# Designing a nanobody against Porphyromonas HigA

A phenylalanine on a helix, with leucines and alanines close by and lysines toward either side, was the landmark of this binding site. It belonged to the putative killer suppression protein HigA from Porphyromonas, possibly represented here by a single domain.

Target sequence: MIIEFDNSTIRKTCSSVANAVKAHGKIRADKLFLRLAQIKAANTEDEFKYLPGRFHQLKGSRIGQWSCSLDGNWRLIFRVELRDDGSYAVIIEVIDYH

Starting nanobody: QVQLVESGGGLVQPGGSLRLSCAASGFTISKAVLGWYRQAPGKQRELVARFVFNQGPYYADSVKGRFTISGDNAKNTVYLQMNSLKPEDTAVYYCNAIRYGGGGTFPTYDYWGQGTQVTVSS

Backbone model:
Amino acid sequence: MIIEFDNSTIRKTCSSVANAVKAHGKIRADKLFLRLAQIKAANTEDEFKYLPGRFHQLKGSRIGQWSCSLDGNWRLIFRVELRDDGSYAVIIEVIDYH
Amino acid sequence: QVQLVESGGGLVQPGGSLRLSCAASGFTISKAVLGWYRQAPGKQRELVARFVFNQGPYYADSVKGRFTISGDNAKNTVYLQMNSLKPEDTAVYYCNAIRYGGGGTFPTYDYWGQGTQVTVSS
């Protein structure tokens, strides 16, 4: 899938290793980049069900969004958009989900 | 620079075995999402197997139980062991890597080898 970023905050965090480490520390940043690589490697949403990282679809106010684990209770939130030129994964945020 | 070089393809009889190798340079395979893809003439490229260190491998249903993907950090090499080969396994096999560590910028880069031909025929 093609990776996009929903907002300038998450785009800046993911723009370099240094920015991600500054925002989240090394362990969480390493997981974040692994999750981004897994999402990029996937061709369809169905593939997420087979990936390590507790990928699952969210409900309620977050319907249409996906969650996957980083470290501890921290999650990466993203959505998938089907567009004329392919599937896009739009990265939304890194949150502490308790 | 980053390079992936496949080897080990060839002609084999049905039921035979081959081991494909993908030698990586310019990055460490332990910091990448690794994959084997294949493309038969006139068909779309399809995922065969995916591998990330410290995680379980993934296999396409068509090769499950017959193919095994693995990595050797010391040699910086990815392998595909192909057993019980069938004529439908005939394709060009490509190694793929998506780096997620080691000082790269995002979005992460896709890297592809040149491919190696596998032909299964009697």

Every structure and outcome below reflected a prediction model's judgment, and none came from an experiment. Numbering ran sequentially along each chain, without an antibody scheme.

At the start, the binder's Val33 (CDR1) and Ile98, Tyr100 and Phe106 (CDR3) lay against the target's helical stretch from Phe33 to Ala41. In CDR2, Arg50 and Gln55 supplied polar contacts. Each replacement was made on the best design so far and compared with it.

## Trial 1: Asp110Asn

The binder's Asp110, in CDR3, only grazed the target's Lys40. Replacing it with asparagine was predicted to be strongly deleterious, and no reliable pose emerged. Asparagine keeps the size but removes the charge, so attraction to Lys40 probably mattered more than the faint contact suggested.

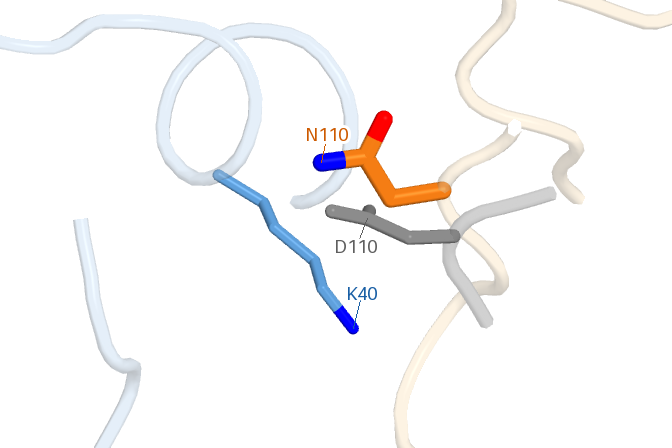
Asp110Asn near the target's Lys40, with the old side chain gray, the new one orange and target residues blue. Only one of the repeated predictions is pictured each time, with dashes for its possible hydrogen bonds; the text follows the consensus of the predictions, so the two can differ.

## Trial 2: Asn54Ser

Asn54, in CDR2, had no consistent partner on the target. Serine there was predicted to be neutral and was not kept. It merely brushed the target's Leu34, suggesting that this position contributed little.

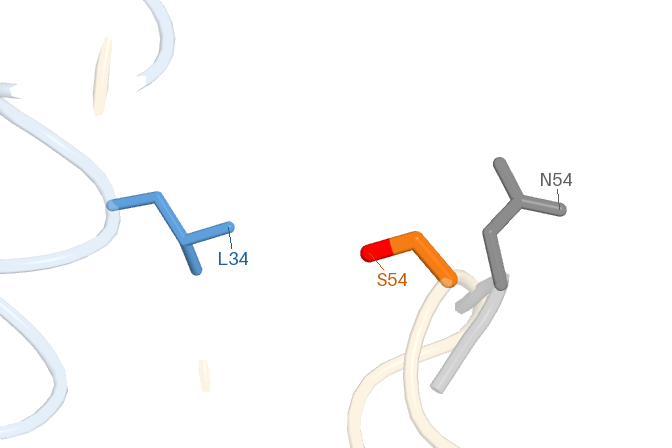
Asn54Ser beside the target's Leu34.

## Trial 3: Asp110Tyr

Tyrosine next replaced Asp110, at the edge of the target's Lys40. The variant came out far behind in the prediction, without a dependable pose. An amide and an aromatic ring had now fared alike, pointing to the lost negative charge as the common cause.

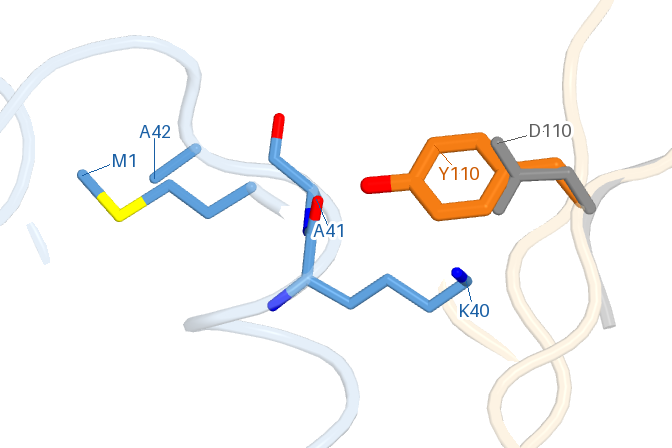
Asp110Tyr laid onto the earlier design's pose, with the target's Met1, Lys40, Ala41 and Ala42.

## Trial 4: Thr108Ile

Thr108, in CDR3, lightly touched the target's Ala37 and Lys40. With isoleucine the design ranked about the same, so threonine stayed. Isoleucine did pack against the target's Phe33, Leu36, Ala37 and Lys40, but this added contact brought no predicted advantage.

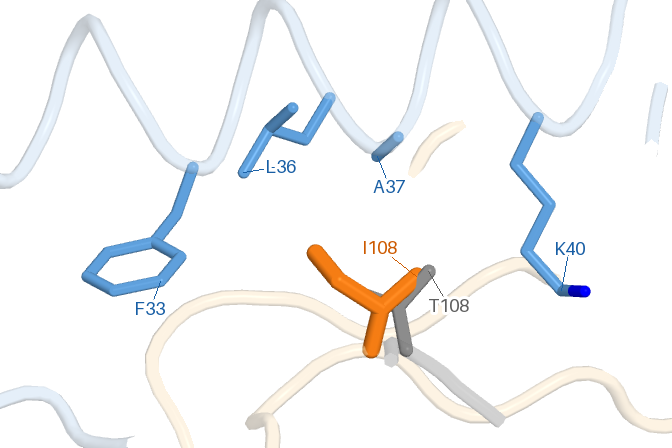
Thr108Ile with the target's Phe33, Leu36, Ala37 and Lys40.

## Trial 5: Lys31Ser

The binder's Lys31, in CDR1, made no lasting contact with the target. The serine variant was less likely to bind, by the model, and was dropped. Its placement was uncertain, and the contacts did not explain the loss.

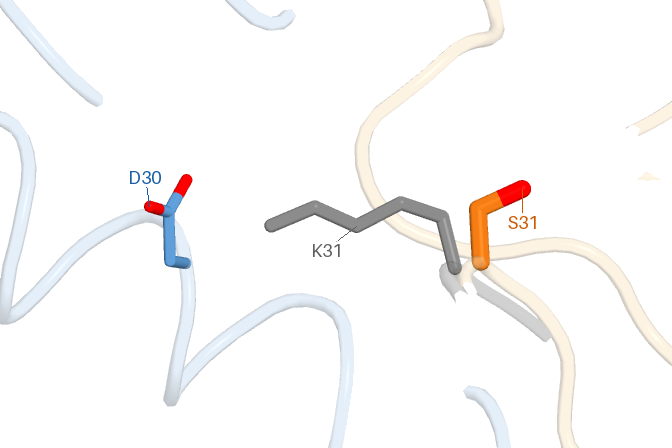
Lys31Ser near the target's Asp30.

## Trial 6: Thr108Leu

Leucine replaced Thr108, which still only skimmed the target's Ala37 and Lys40. This was predicted to be beneficial, and the variant became the best design so far.

Leu108 packed against the target's Phe33, Leu36, Ala37 and Lys40, and formed a backbone hydrogen bond to Lys40. Elsewhere in CDR3, Gly104 gained a backbone hydrogen bond with the target's Val17, Thr105 met Ser16, and Asp110 formed a salt bridge with Lys40. Isoleucine had reached the same residues, so shape probably made the difference. Leucine branches farther from the backbone and may have let the whole loop settle.

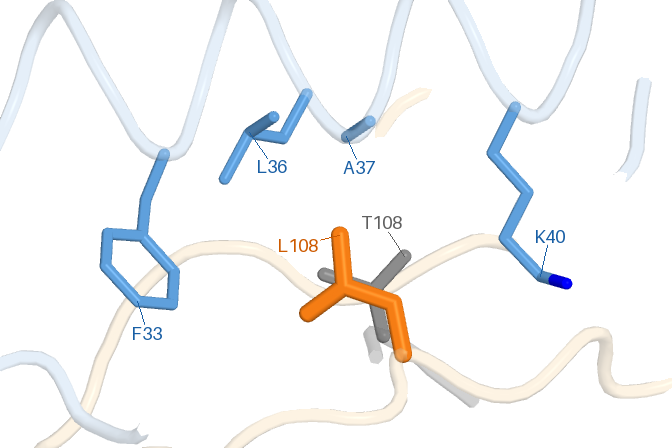
Thr108Leu with the target's Phe33, Leu36, Ala37 and Lys40.

## Trial 7: Tyr100Phe

Tyr100, in CDR3, rested on the target's Phe33, Leu34 and Ala37. The phenylalanine variant was expected to be a much weaker binder, and the model could not place it confidently. Only a hydroxyl had been removed, and the known contacts did not account for so large an effect.

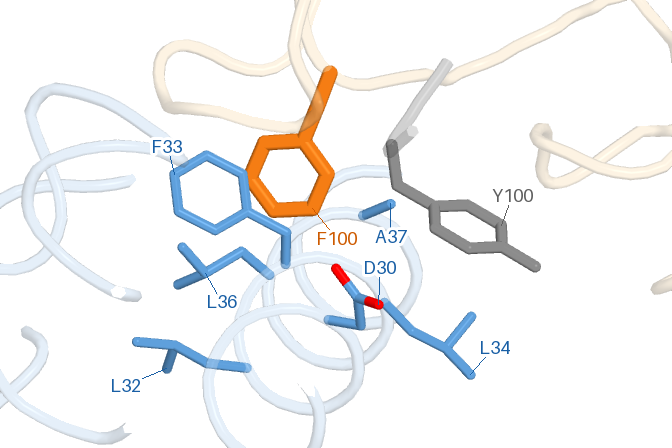
Tyr100Phe laid onto the earlier design's pose, with the target's Asp30, Leu32, Phe33, Leu34, Leu36 and Ala37.

## Trial 8: Val33Leu

The binder's Val33 sat against the target's Ala37 and Gln38. Leucine came out level in the prediction and was not adopted. It touched the same residues, so the extra carbon apparently offered little. Meanwhile, the binder's Arg50 lost its salt bridge with Glu47, and its Lys31 approached the target's like-charged Lys26.

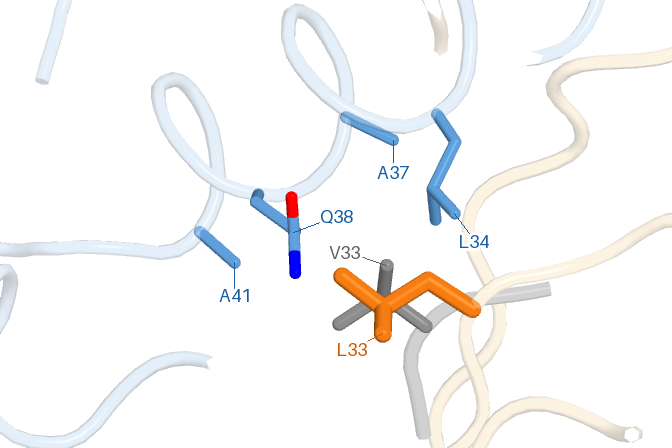
Val33Leu with the target's Leu34, Ala37, Gln38 and Ala41.

## Trial 9: Ile98Leu

Ile98, in CDR3, covered the target's Ala37, Lys40 and Ala41. Its isomer leucine ranked far worse and yielded no trustworthy pose. Alanines leave a shallow surface on a helix, and isoleucine's branch near the backbone may have been needed to fit it or to brace the loop.

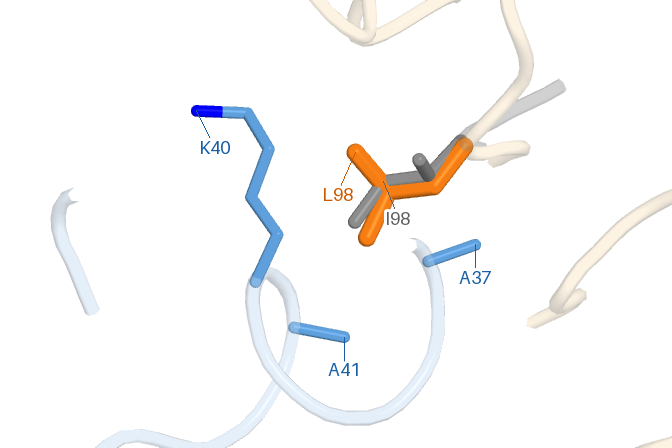
Ile98Leu with the target's Ala37, Lys40 and Ala41.

## Trial 10: Tyr100Met

Methionine took the place of Tyr100 and its contacts with the target's Phe33, Leu34 and Ala37. The replacement was predicted to be neutral, so tyrosine remained.

Met100 kept Phe33 and reached toward the target's Ser16 and Val17. The binder's Thr105 left Ser16, Leu108 lost Phe33 and its hydrogen bond to Lys40, and Lys31 neared the target's Lys26. Gains and losses may have cancelled, but neither ring nor hydroxyl seemed essential.

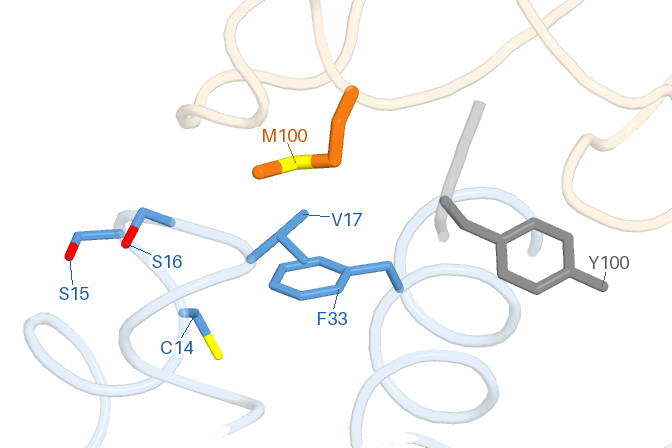
Tyr100Met, with the old binder laid onto the new pose, beside the target's Cys14, Ser15, Ser16, Val17 and Phe33.

## Trial 11: Leu108Phe

Leu108 lay against the target's Phe33, Leu36, Ala37 and Lys40, with a backbone hydrogen bond to the last. Phenylalanine ranked worse and was discarded. It kept the packing partners but not that bond, and the binder's Gly104, Thr105 and Phe106 lost contacts with the target's Val17, Ser16 and Ser15, respectively. The larger ring probably displaced the loop.

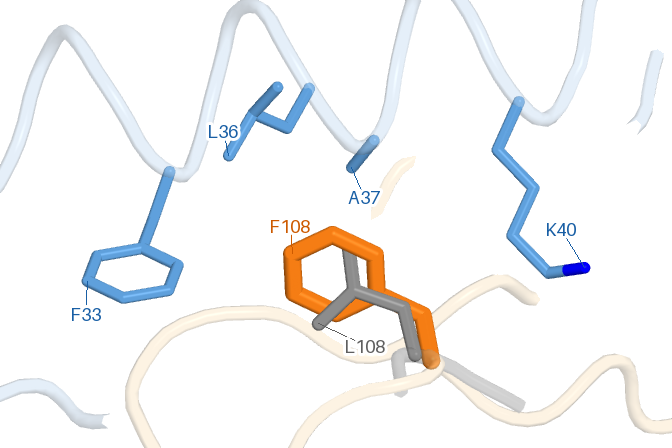
Leu108Phe with the target's Phe33, Leu36, Ala37 and Lys40.

## Trial 12: Tyr100Leu

Tyr100, still on the target's Phe33, Leu34 and Ala37, was replaced by leucine. The variant was expected to be a stronger binder and became the best design so far.

Leu100 packed only on Phe33. In CDR2, Val52 gained contact with the target's Gln38, and Gln55 hydrogen-bonded to Arg35. As with methionine, the binder's Thr105 left Ser16, Leu108 lost Phe33 and its hydrogen bond, and Lys31 approached Lys26. A compact side chain may have let CDR2 sit better, although this did not explain the gap between tyrosine and phenylalanine.

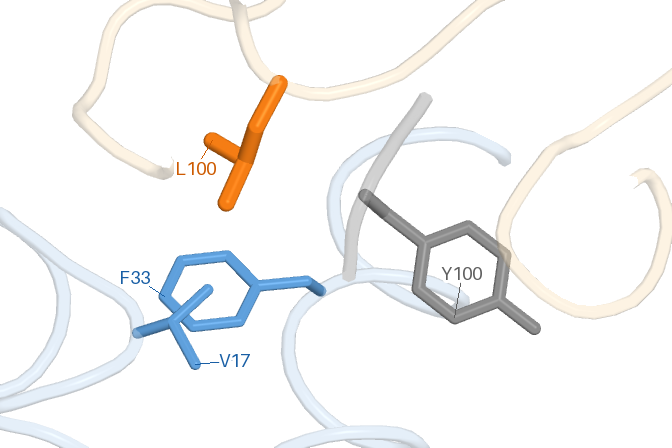
Tyr100Leu, with the old binder laid onto the new pose, beside the target's Val17 and Phe33.

## Trial 13: Leu108Phe alongside Leu100

Leu108 now touched the target's Leu36, Ala37 and Lys40. In this setting, phenylalanine was predicted to be strongly deleterious. The ring retained those partners and added the target's Phe33, so missing contacts were not the explanation. Excess bulk again seemed the likeliest cause.

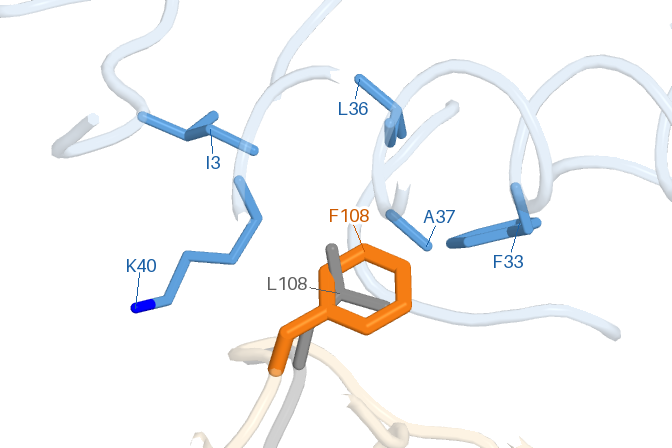
Leu108Phe with the target's Ile3, Phe33, Leu36, Ala37 and Lys40.

## Trial 14: Gln55Glu

The binder's Gln55 hydrogen-bonded to the target's Arg35 and leaned on Pro52. Glutamate came out ahead in the prediction and was carried forward. It kept the proline contact and formed salt bridges with the target's Lys31 and Arg35. Because the side chain's shape hardly changed, complementary charge was the probable source of the gain.

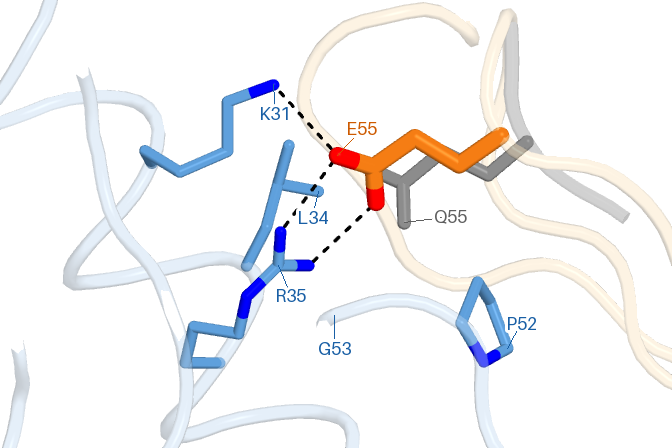
Gln55Glu with the target's Lys31, Leu34, Arg35, Pro52 and Gly53.

## Trial 15: Lys31Ser alongside the accumulated replacements

By now the binder's Lys31 formed a salt bridge with the target's Asp30 while lying close to Lys26. Serine left the ranking essentially unchanged and was not retained. It just reached the target's Leu34. Removing an attraction and a repulsion together may have evened out, and the contrast with trial 5 suggested that the effect depended on the rest of the design.

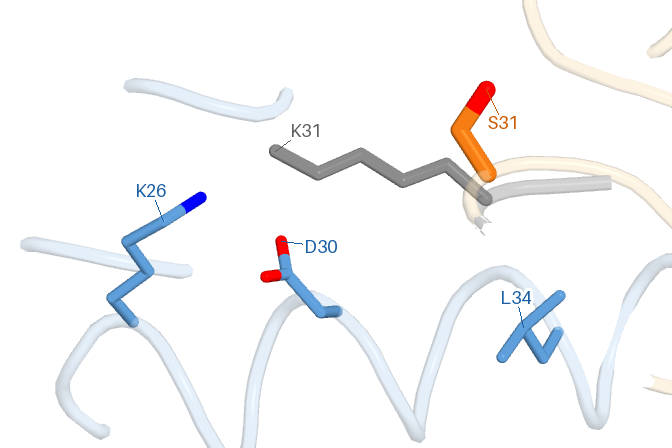
Lys31Ser with the target's Lys26, Asp30 and Leu34.

## Trial 16: Val52Phe

The binder's Val52 nestled against the target's Gln38 and Pro52. With phenylalanine, the design was far less likely to bind, by the model, so valine stayed. The ring added a contact with the target's Leu34, but the binder's Val33 lost Gln38 and Glu55 lost Pro52. It probably wedged its neighbors away from the surface.

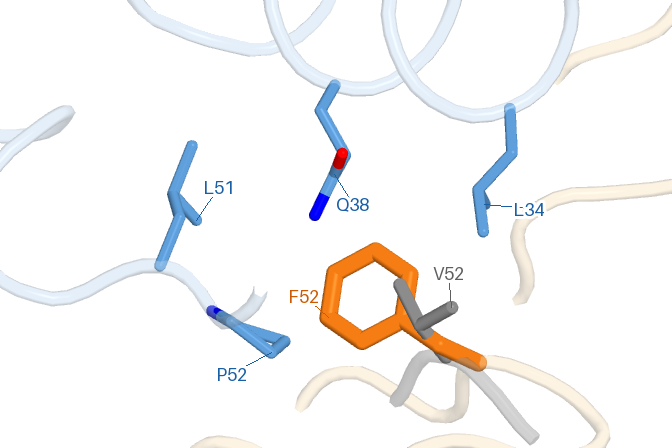
Val52Phe with the target's Leu34, Gln38, Leu51 and Pro52.

## The resulting design

The best design overall came from trial 14 and combined Thr108Leu, Tyr100Leu and Gln55Glu. It ranked far better than the starting nanobody, and its interface was predicted with confidence.

Final sequence: QVQLVESGGGLVQPGGSLRLSCAASGFTISKAVLGWYRQAPGKQRELVARFVFNEGPYYADSVKGRFTISGDNAKNTVYLQMNSLKPEDTAVYYCNAIRLGGGGTFPLYDYWGQGTQVTVSS

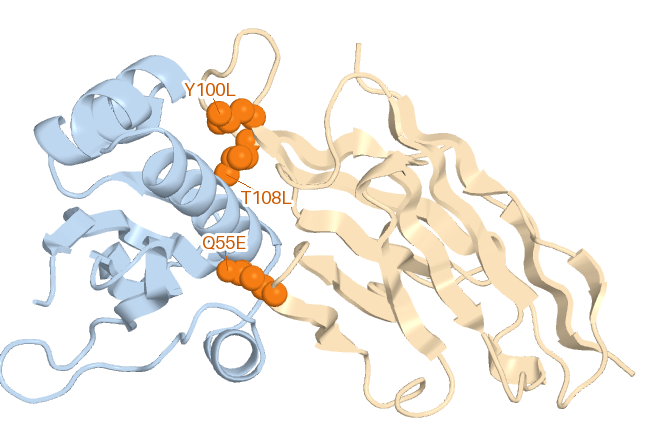
The final complex, with the target pale blue, the binder pale orange and the side chains that differ from the start as orange spheres.

## What this target wanted from a binder

The predictions favored closely fitted aliphatic side chains along the target's helix: Leu100 on Phe33, Leu108 on Leu36, Ala37 and Lys40, and Ile98 on Ala37 and Ala41. The binder's Val33 and Val52 lay against Gln38. At the tip of CDR3, Gly104 and Phe106, never varied, made backbone hydrogen bonds with the target's Val17 and Ser15, while Phe106 also packed on Ile3 and Phe5.

Around this core, the model preferred acidic side chains facing basic ones, with Asp110 at the target's Lys40 and Glu55 at its Lys31 and Arg35. It disfavored losing the charge at binder position 110, putting phenylalanine at 52, 100 or 108, and exchanging Ile98 for leucine. Shape and charge were better guides to the predicted outcome than simply touching more of the target.